Designing a minibinder against a helical face of FlbT

This site on the bacterial flagellar protein FlbT poses a problem of mixed chemistry. Its helices display aromatic and aliphatic side chains that favor burial, but among them lie polar and charged groups that are costly to strip of water. A binder has to cover the nonpolar surface closely while leaving those groups either solvated or paired.

The target sequence is: MALKVELKPNERIIIGQVVIRNDEQRTRFFIEGEAPILREKDILTAASADTPAKKIYLAIQLMYLAQDPTHEHETYFALVRDFMKAAPSSLPHMTEINNRILSGDLYKALKAAKQLIAYEAELIENATRV

The starting binder, 76 residues long, is: GEEEMRRRFVEQNQDRLEEFFKDFVEYMKEYPGEISPEELEIFYNFMTNFAPFLIELNPDMKAVYEEFLELYEELR

In silico complex, binder last:
Amino acid sequence: MALKVELKPNERIIIGQVVIRNDEQRTRFFIEGEAPILREKDILTAASADTPAKKIYLAIQLMYLAQDPTHEHETYFALVRDFMKAAPSSLPHMTEINNRILSGDLYKALKAAKQLIAYEAELIENATRV
Amino acid sequence: GEEEMRRRFVEQNQDRLEEFFKDFVEYMKEYPGEISPEELEIFYNFMTNFAPFLIELNPDMKAVYEEFLELYEELR
């Protein structure tokens, strides 16, 4: 079956190994086959990954987009270890992310990492309150 | 299938997973009151999904897994 995609003007999408940037008009198309797909709202860059949780997300994103995700394992685990040392309460989040990576569902691992980013924002907010 | 993917992941990341498992058990011992029932089941599923493969590679990890199971029974 085909995946239907609609891109806004100038919206970017990653499909497999390429980035497609839409023209100044809305575009609709179908994607057939299997490839990693990331919409612009879900794409982090090295510049935008400016917190530890976002760096973890970026590492998982690189695994998801890569033909061989093993190149990112070392970076991923190092970031997780550093995060847990600073915030041991993050262990349930790290466990869920690892479960998804272990199952080969890297897209769901990204969704779980978004929850880690939200949790991190809560930790930062609480630490800066009175 | 999934079992084969789990085995391969464990083989590629053996040392890192051993460290994670040990930290995991230490967290459960230090913060038992911080673990919700839902989180405890996430931990259980995680450990049962790939600890057997880790133990095949390093039998010393059996003691860590058994300690987890004791803590799980105490906390559930």

All structures here are predicted, and designs are ranked by a computational score, not by experiment. Each variant is made from the best design so far and compared with it.

The binder meets the site with two helices. Helix 1 runs from target Leu102, past Phe77 and Met84, to Pro88. Helix 2 follows the target from Pro92 through Thr95 to Leu102.

F46W, in helix 2, ranked far worse. Binder Phe46 rests against target Thr95, Asn98 and Asn99, and with tryptophan there no confident pose was predicted. The larger indole may not fit so close to the target helix, although without a reliable structure that remains an inference.

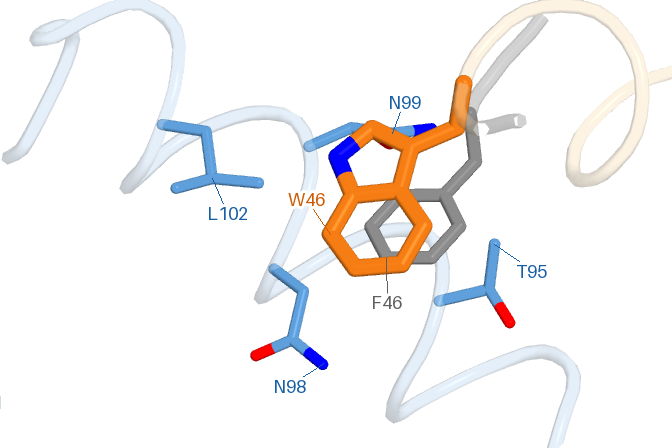
F46W beside target Thr95, Asn98, Asn99 and Leu102; in all close-ups the old side chain is gray, the new one orange and the target's residues blue. The close-ups each come from a single predicted structure, whose polar contacts are dashed; a bond that most other predictions lack is treated as absent in the text.

R16E with Y31H ranked far worse. Binder Arg16, in helix 1, lies against target Glu74 and Phe77, while the binder's loop residue Tyr31 touches target Pro88. The variant could not be placed confidently. A glutamate facing Glu74 would plausibly be repelled, but the histidine may also have contributed.

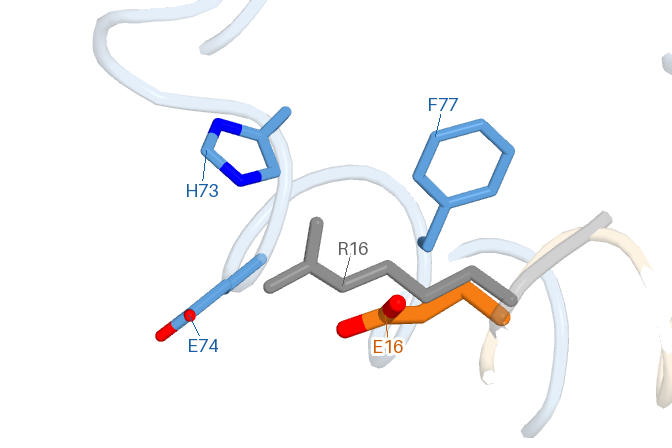
R16E beside target His73, Glu74 and Phe77.

F9V ranked far worse. From helix 1, binder Phe9 reaches target His73, Phe77, Ile101 and Leu102, bridging two separate stretches of the chain. Valine gave no reliable complex. It is hydrophobic too, but probably too short to fill the space the ring occupies.

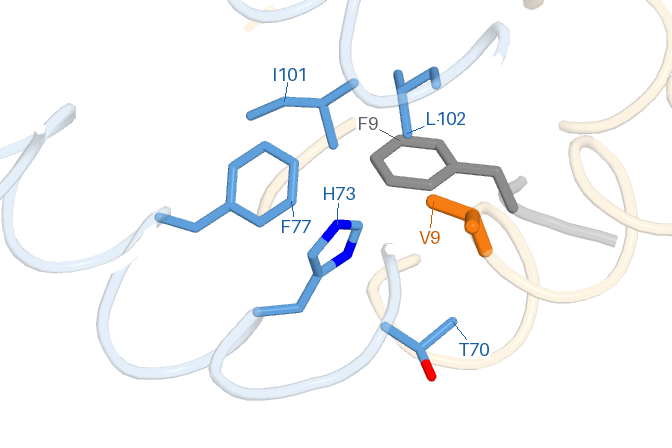
F9V among target Thr70, His73, Phe77, Ile101 and Leu102.

F20D with F50Y ranked far worse. Binder Phe20, in helix 1, sits on target Met84, Leu91 and Met94, and binder Phe50, in helix 2, covers target Leu102. No confident pose remained. Burying a carboxylate among methionines and leucine is expensive, which makes aspartate the likelier cause, though the edits were not separated.

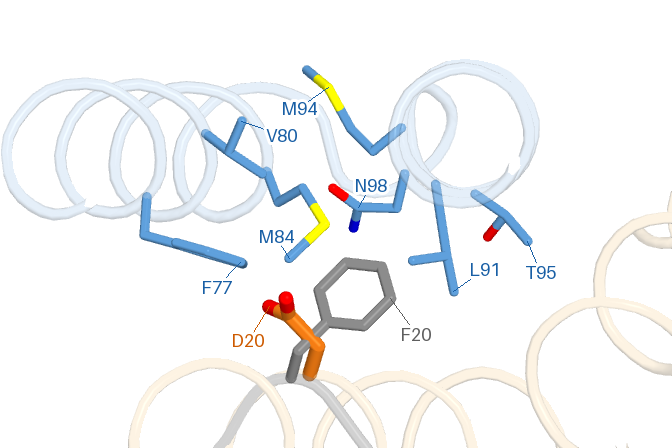
F20D, with the variant laid onto the earlier design's pose, among target Phe77, Val80, Met84, Leu91, Met94, Thr95 and Asn98.

Y27W with E39A ranked far worse. Binder Tyr27, late in helix 1, lies over target Pro88, Ser89 and Leu91, while Glu39 of helix 2 meets target Pro92. The new complex was too uncertain to read. Tryptophan may crowd this end of the site, alanine may leave Pro92 uncovered, or both.

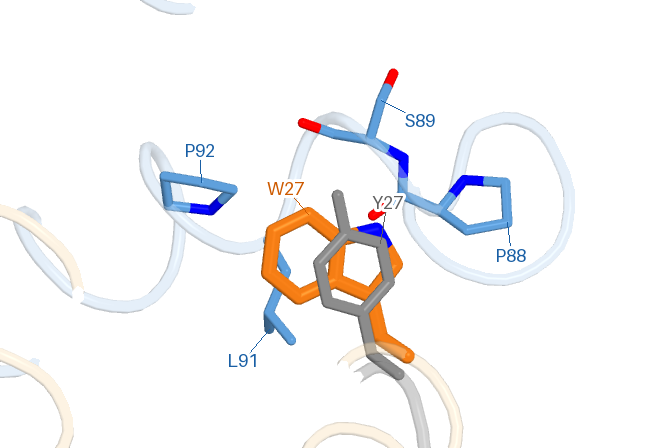
Y27W beside target Pro88, Ser89, Leu91 and Pro92.

F43L with F50Y ranked far worse. Binder Phe43, in helix 2, contacts target Leu91, Pro92 and Thr95. Leucine offers less surface there, and tyrosine brings a hydroxyl toward target Leu102. Both edits look conservative, yet no confident pose resulted. Since both F50Y variants carried another change, the tyrosine's own effect is unknown.

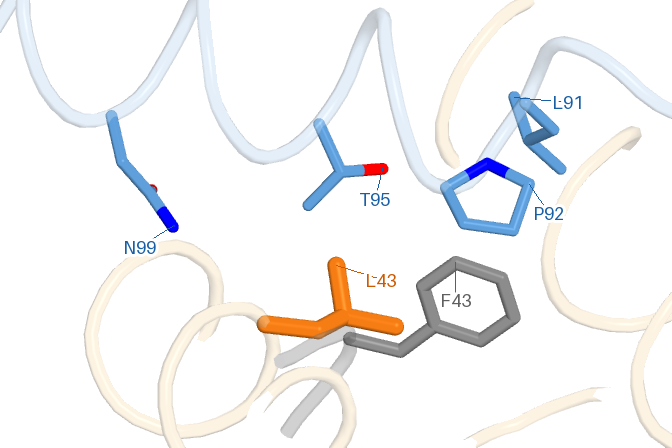
F43L beside target Leu91, Pro92, Thr95 and Asn99.

F20G with Y27V ranked far worse. The pair strips helix 1 of two rings that meet target Leu91, and the binder was no longer placed reliably. Glycine would both uncover the methionine-rich patch and loosen the helix, a plausible explanation even though valine's share cannot be judged.

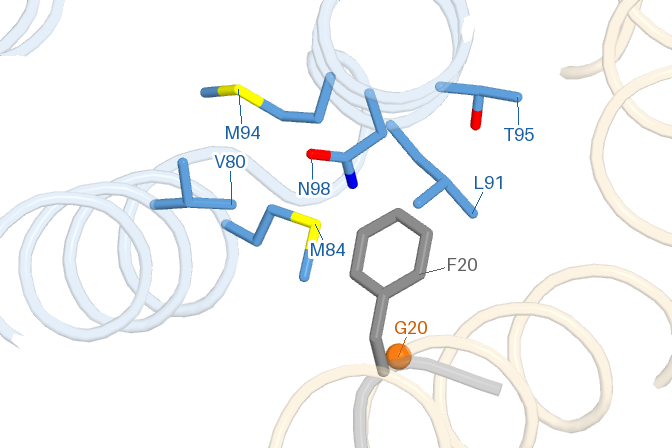
F20G, with the variant laid onto the earlier design's pose, among target Val80, Met84, Leu91, Met94, Thr95 and Asn98.

R16W with E39Y ranked far worse. Flexible, charged binder side chains, one against target Glu74 and Phe77 and the other against Pro92, became bulky aromatics, and no dependable pose emerged. Rings can pack well on phenylalanine and proline, but these positions may lack the room or geometry.

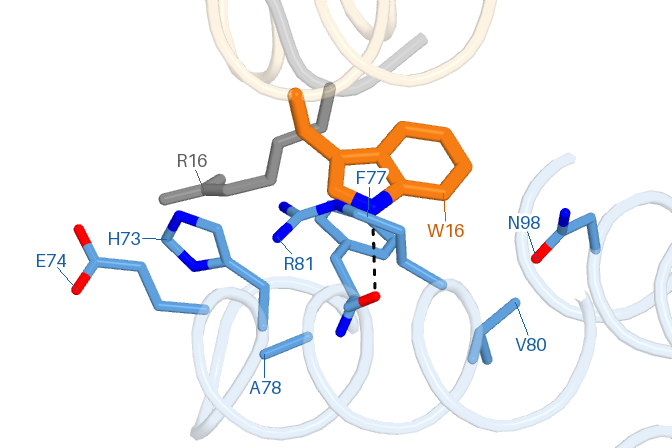
R16W with target His73, Glu74, Phe77, Ala78, Val80, Arg81 and Asn98.

F9I with F24Y ranked far worse. Isoleucine removes the ring beside target Phe77 and Ile101, while tyrosine adds a hydroxyl where binder Phe24, in helix 1, meets target Leu91 and Thr95. The prediction was again uncertain. The F9V result suggests that losing the ring at position 9 could be enough.

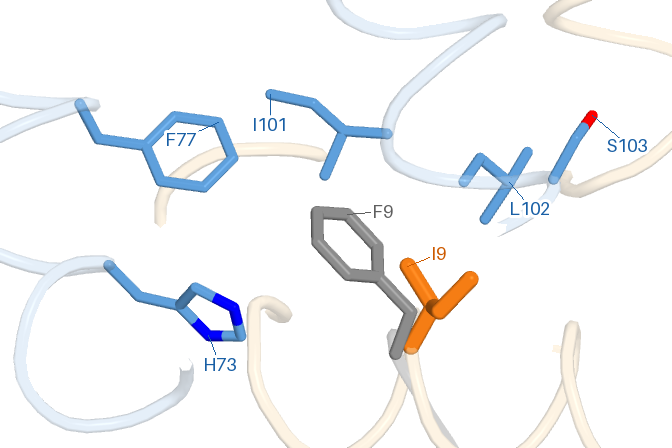
F9I, with the variant laid onto the earlier design's pose, among target His73, Phe77, Ile101, Leu102 and Ser103.

R16Y with E19Q ranked far worse. Binder Glu19 forms a salt bridge with target Arg81, a helical turn from where binder Arg16 lies beside target Glu74. The variant neutralizes both binder charges and had no confident pose. Charge complementarity may help to orient helix 1.

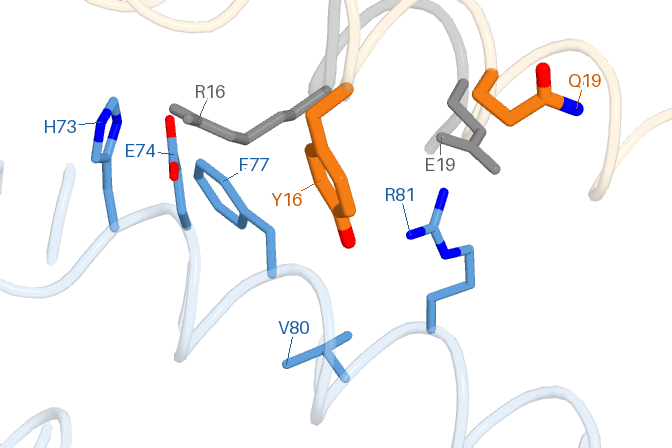
R16Y and E19Q with target His73, Glu74, Phe77, Val80 and Arg81.

I42K ranked about the same, so the starting design was kept. Binder Ile42, in helix 2, packs on target Thr95, which lysine only grazes. The position is probably peripheral enough for the charged tip to stay in water at little cost.

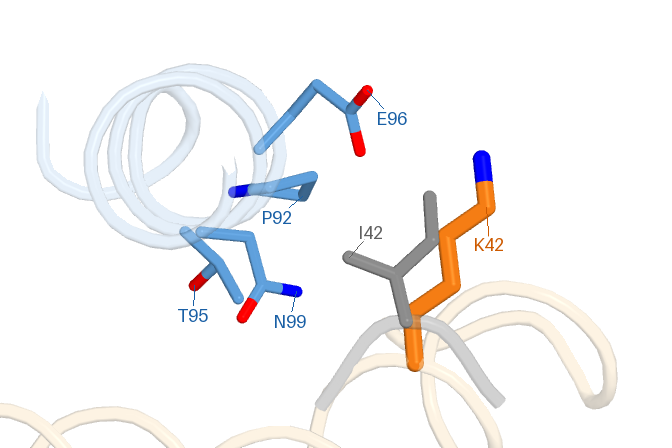
I42K beside target Pro92, Thr95, Glu96 and Asn99.

R6I ranked far better and became the running best. Binder Arg6, early in helix 1, lay against target Leu102, whereas isoleucine barely reaches it, so added contact does not explain the result. One possibility is that a compact nonpolar residue suits the surroundings of that leucine better than a long, charged one.

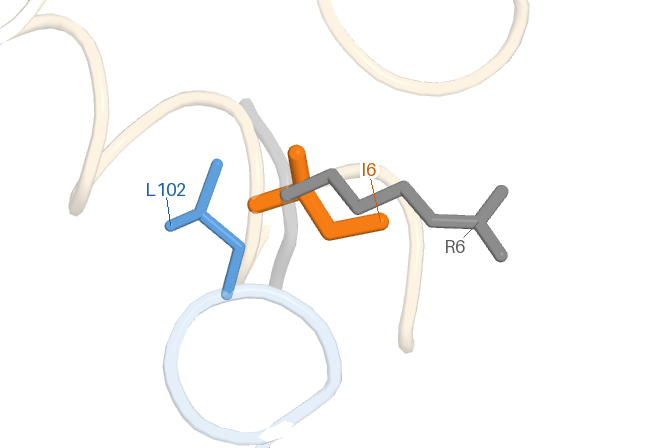
R6I beside target Leu102.

D23G ranked far worse. Binder Asp23 only brushes target Arg81 and Met84, yet glycine left no confident pose. Such slight contacts hardly account for the drop. More likely, glycine's backbone freedom destabilizes helix 1 between binder Phe20 and Phe24.

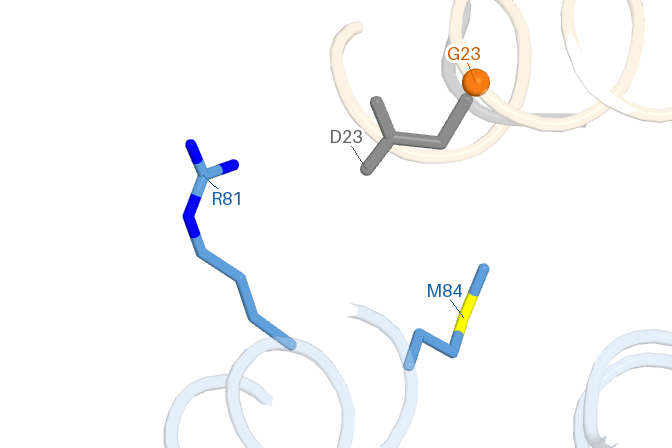
D23G, with the variant laid onto the earlier design's pose, beside target Arg81 and Met84.

D23T with F50A ranked better and took the lead. Binder Thr23 now packs on target Leu91, while Ala50 gives up the ring's packing on target Asn99 and Leu102 and only grazes the leucine. Elsewhere, binder Ile6, Gln12 and Phe20 settle onto target Leu102, Thr70 and Thr95, respectively. Binder Glu19 loses its packing on target Arg81, as does binder Phe24 on target Leu91. Threonine's methyl group may suit the nonpolar patch, and alanine may let the helices reseat, but neither edit can be credited alone.

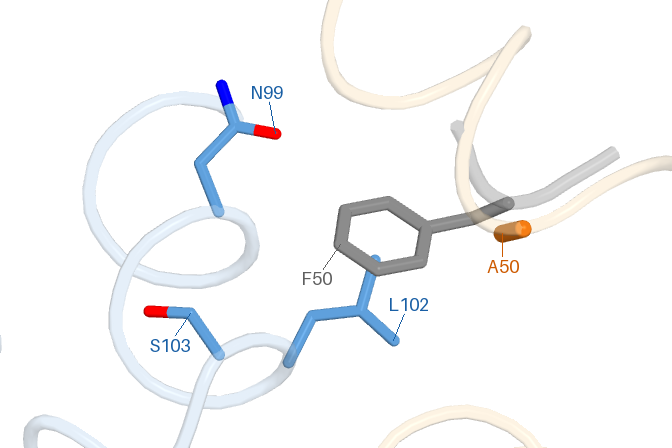
F50A beside target Asn99, Leu102 and Ser103.

A50M ranked far worse. Like alanine, methionine scarcely touches target Leu102. Meanwhile binder Thr23 leaves target Leu91, and binder Asn45 loses a hydrogen bond to target Asn99. The longer side chain seems to disturb the pose without supplying the packing that phenylalanine offered here.

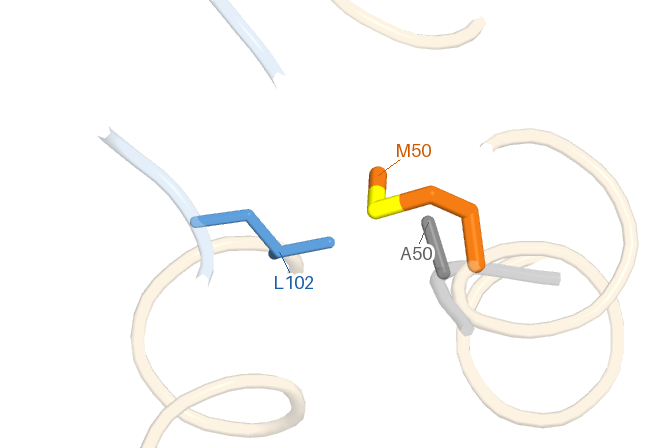
A50M beside target Leu102.

F24I with Y27I ranked better and became the new best. Binder position 24 moves from target Thr95 to Leu91, and position 27 keeps target Pro88 and Leu91 while releasing Ser89. Binder Thr23 and Tyr31 lose their packing on target Leu91 and Pro88, respectively. Compact aliphatic side chains may fit around Leu91 more neatly than rings, though the evidence supports only the pair.

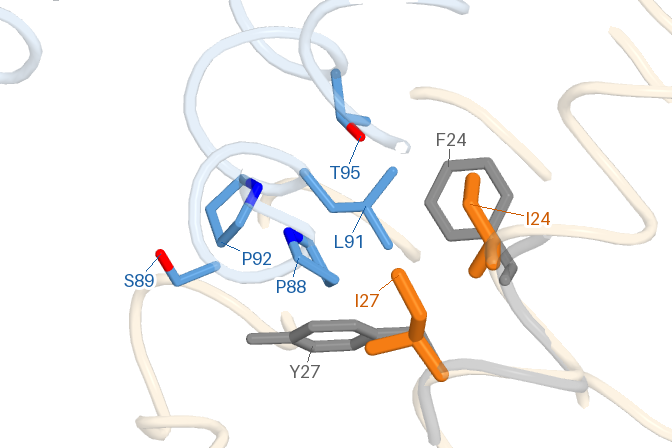
Y27I and F24I with target Pro88, Ser89, Leu91, Pro92 and Thr95.

R16Y with F46A ranked far worse. In the running best, binder Phe46 packs on target Thr95, Asn98 and Leu102 and has a backbone hydrogen bond with Asn99, while binder Arg16 still meets target Glu74 and Phe77. The variant had no reliable pose. Alanine would leave a gap beneath helix 2 and tyrosine would remove a complementary charge, and either might suffice.

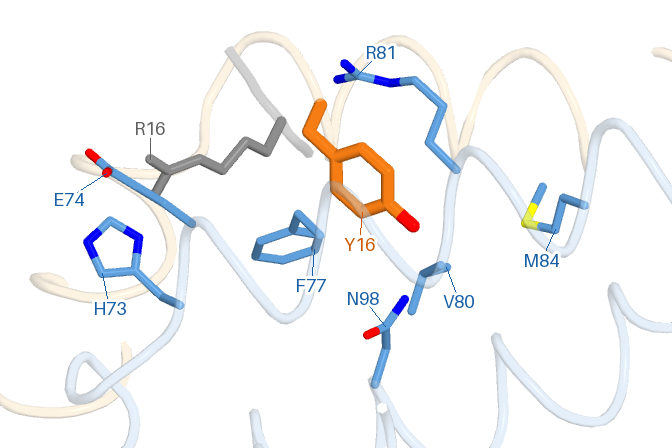
R16Y with target His73, Glu74, Phe77, Val80, Arg81, Met84 and Asn98.

The best design overall carries R6I, D23T, F24I, Y27I and F50A. It ranked far better than the start, and its interface is predicted with confidence.

Its sequence is: GEEEMIRRFVEQNQDRLEEFFKTIVEIMKEYPGEISPEELEIFYNFMTNAAPFLIELNPDMKAVYEEFLELYEELR

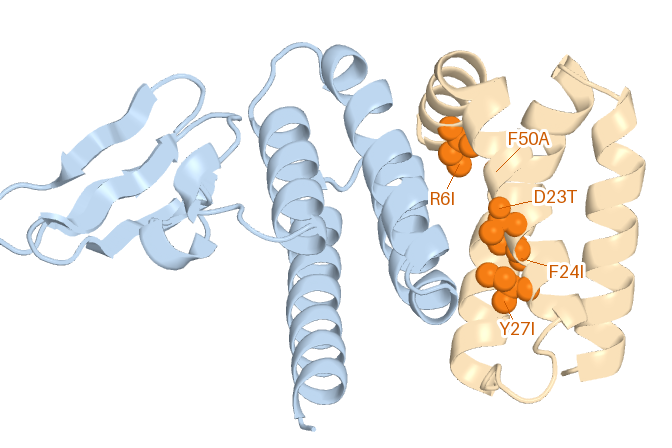
The whole final complex, with the target pale blue, the binder pale orange and the side chains that differ from the start as orange spheres.

The predictions favor a binder built around phenylalanines. Binder Phe9 spans target His73, Phe77, Ile101 and Leu102; Phe20 covers target Met84, Leu91, Met94 and Thr95; and Phe43 and Phe46 flank target Thr95. The evidence is most direct at positions 9 and 46, where shrinking the first or enlarging the second was enough to lower the rank. Positions 20 and 43 were changed only in pairs.

Around that core, the favored design matches the target's polar groups. Binder Arg16 lies beside target Glu74, binder Glu19 pairs with target Arg81, and binder Asn13 and Asn45 form hydrogen bonds with target His73 and Asn99, respectively. Modest side chains complete the binder's surface: isoleucine at 6, isoleucines together at 24 and 27, and threonine at 23, which ends up against target Met84, combined with alanine at 50. Position 42 tolerated lysine.

The predictions disfavor glycine in the middle of helix 1, methionine at 50 and replacement of the core phenylalanines. Every variant that gave up Arg16 or introduced a tryptophan also ranked far worse, although most carried a second edit. On this surface, a close fit appears to count for more than added bulk.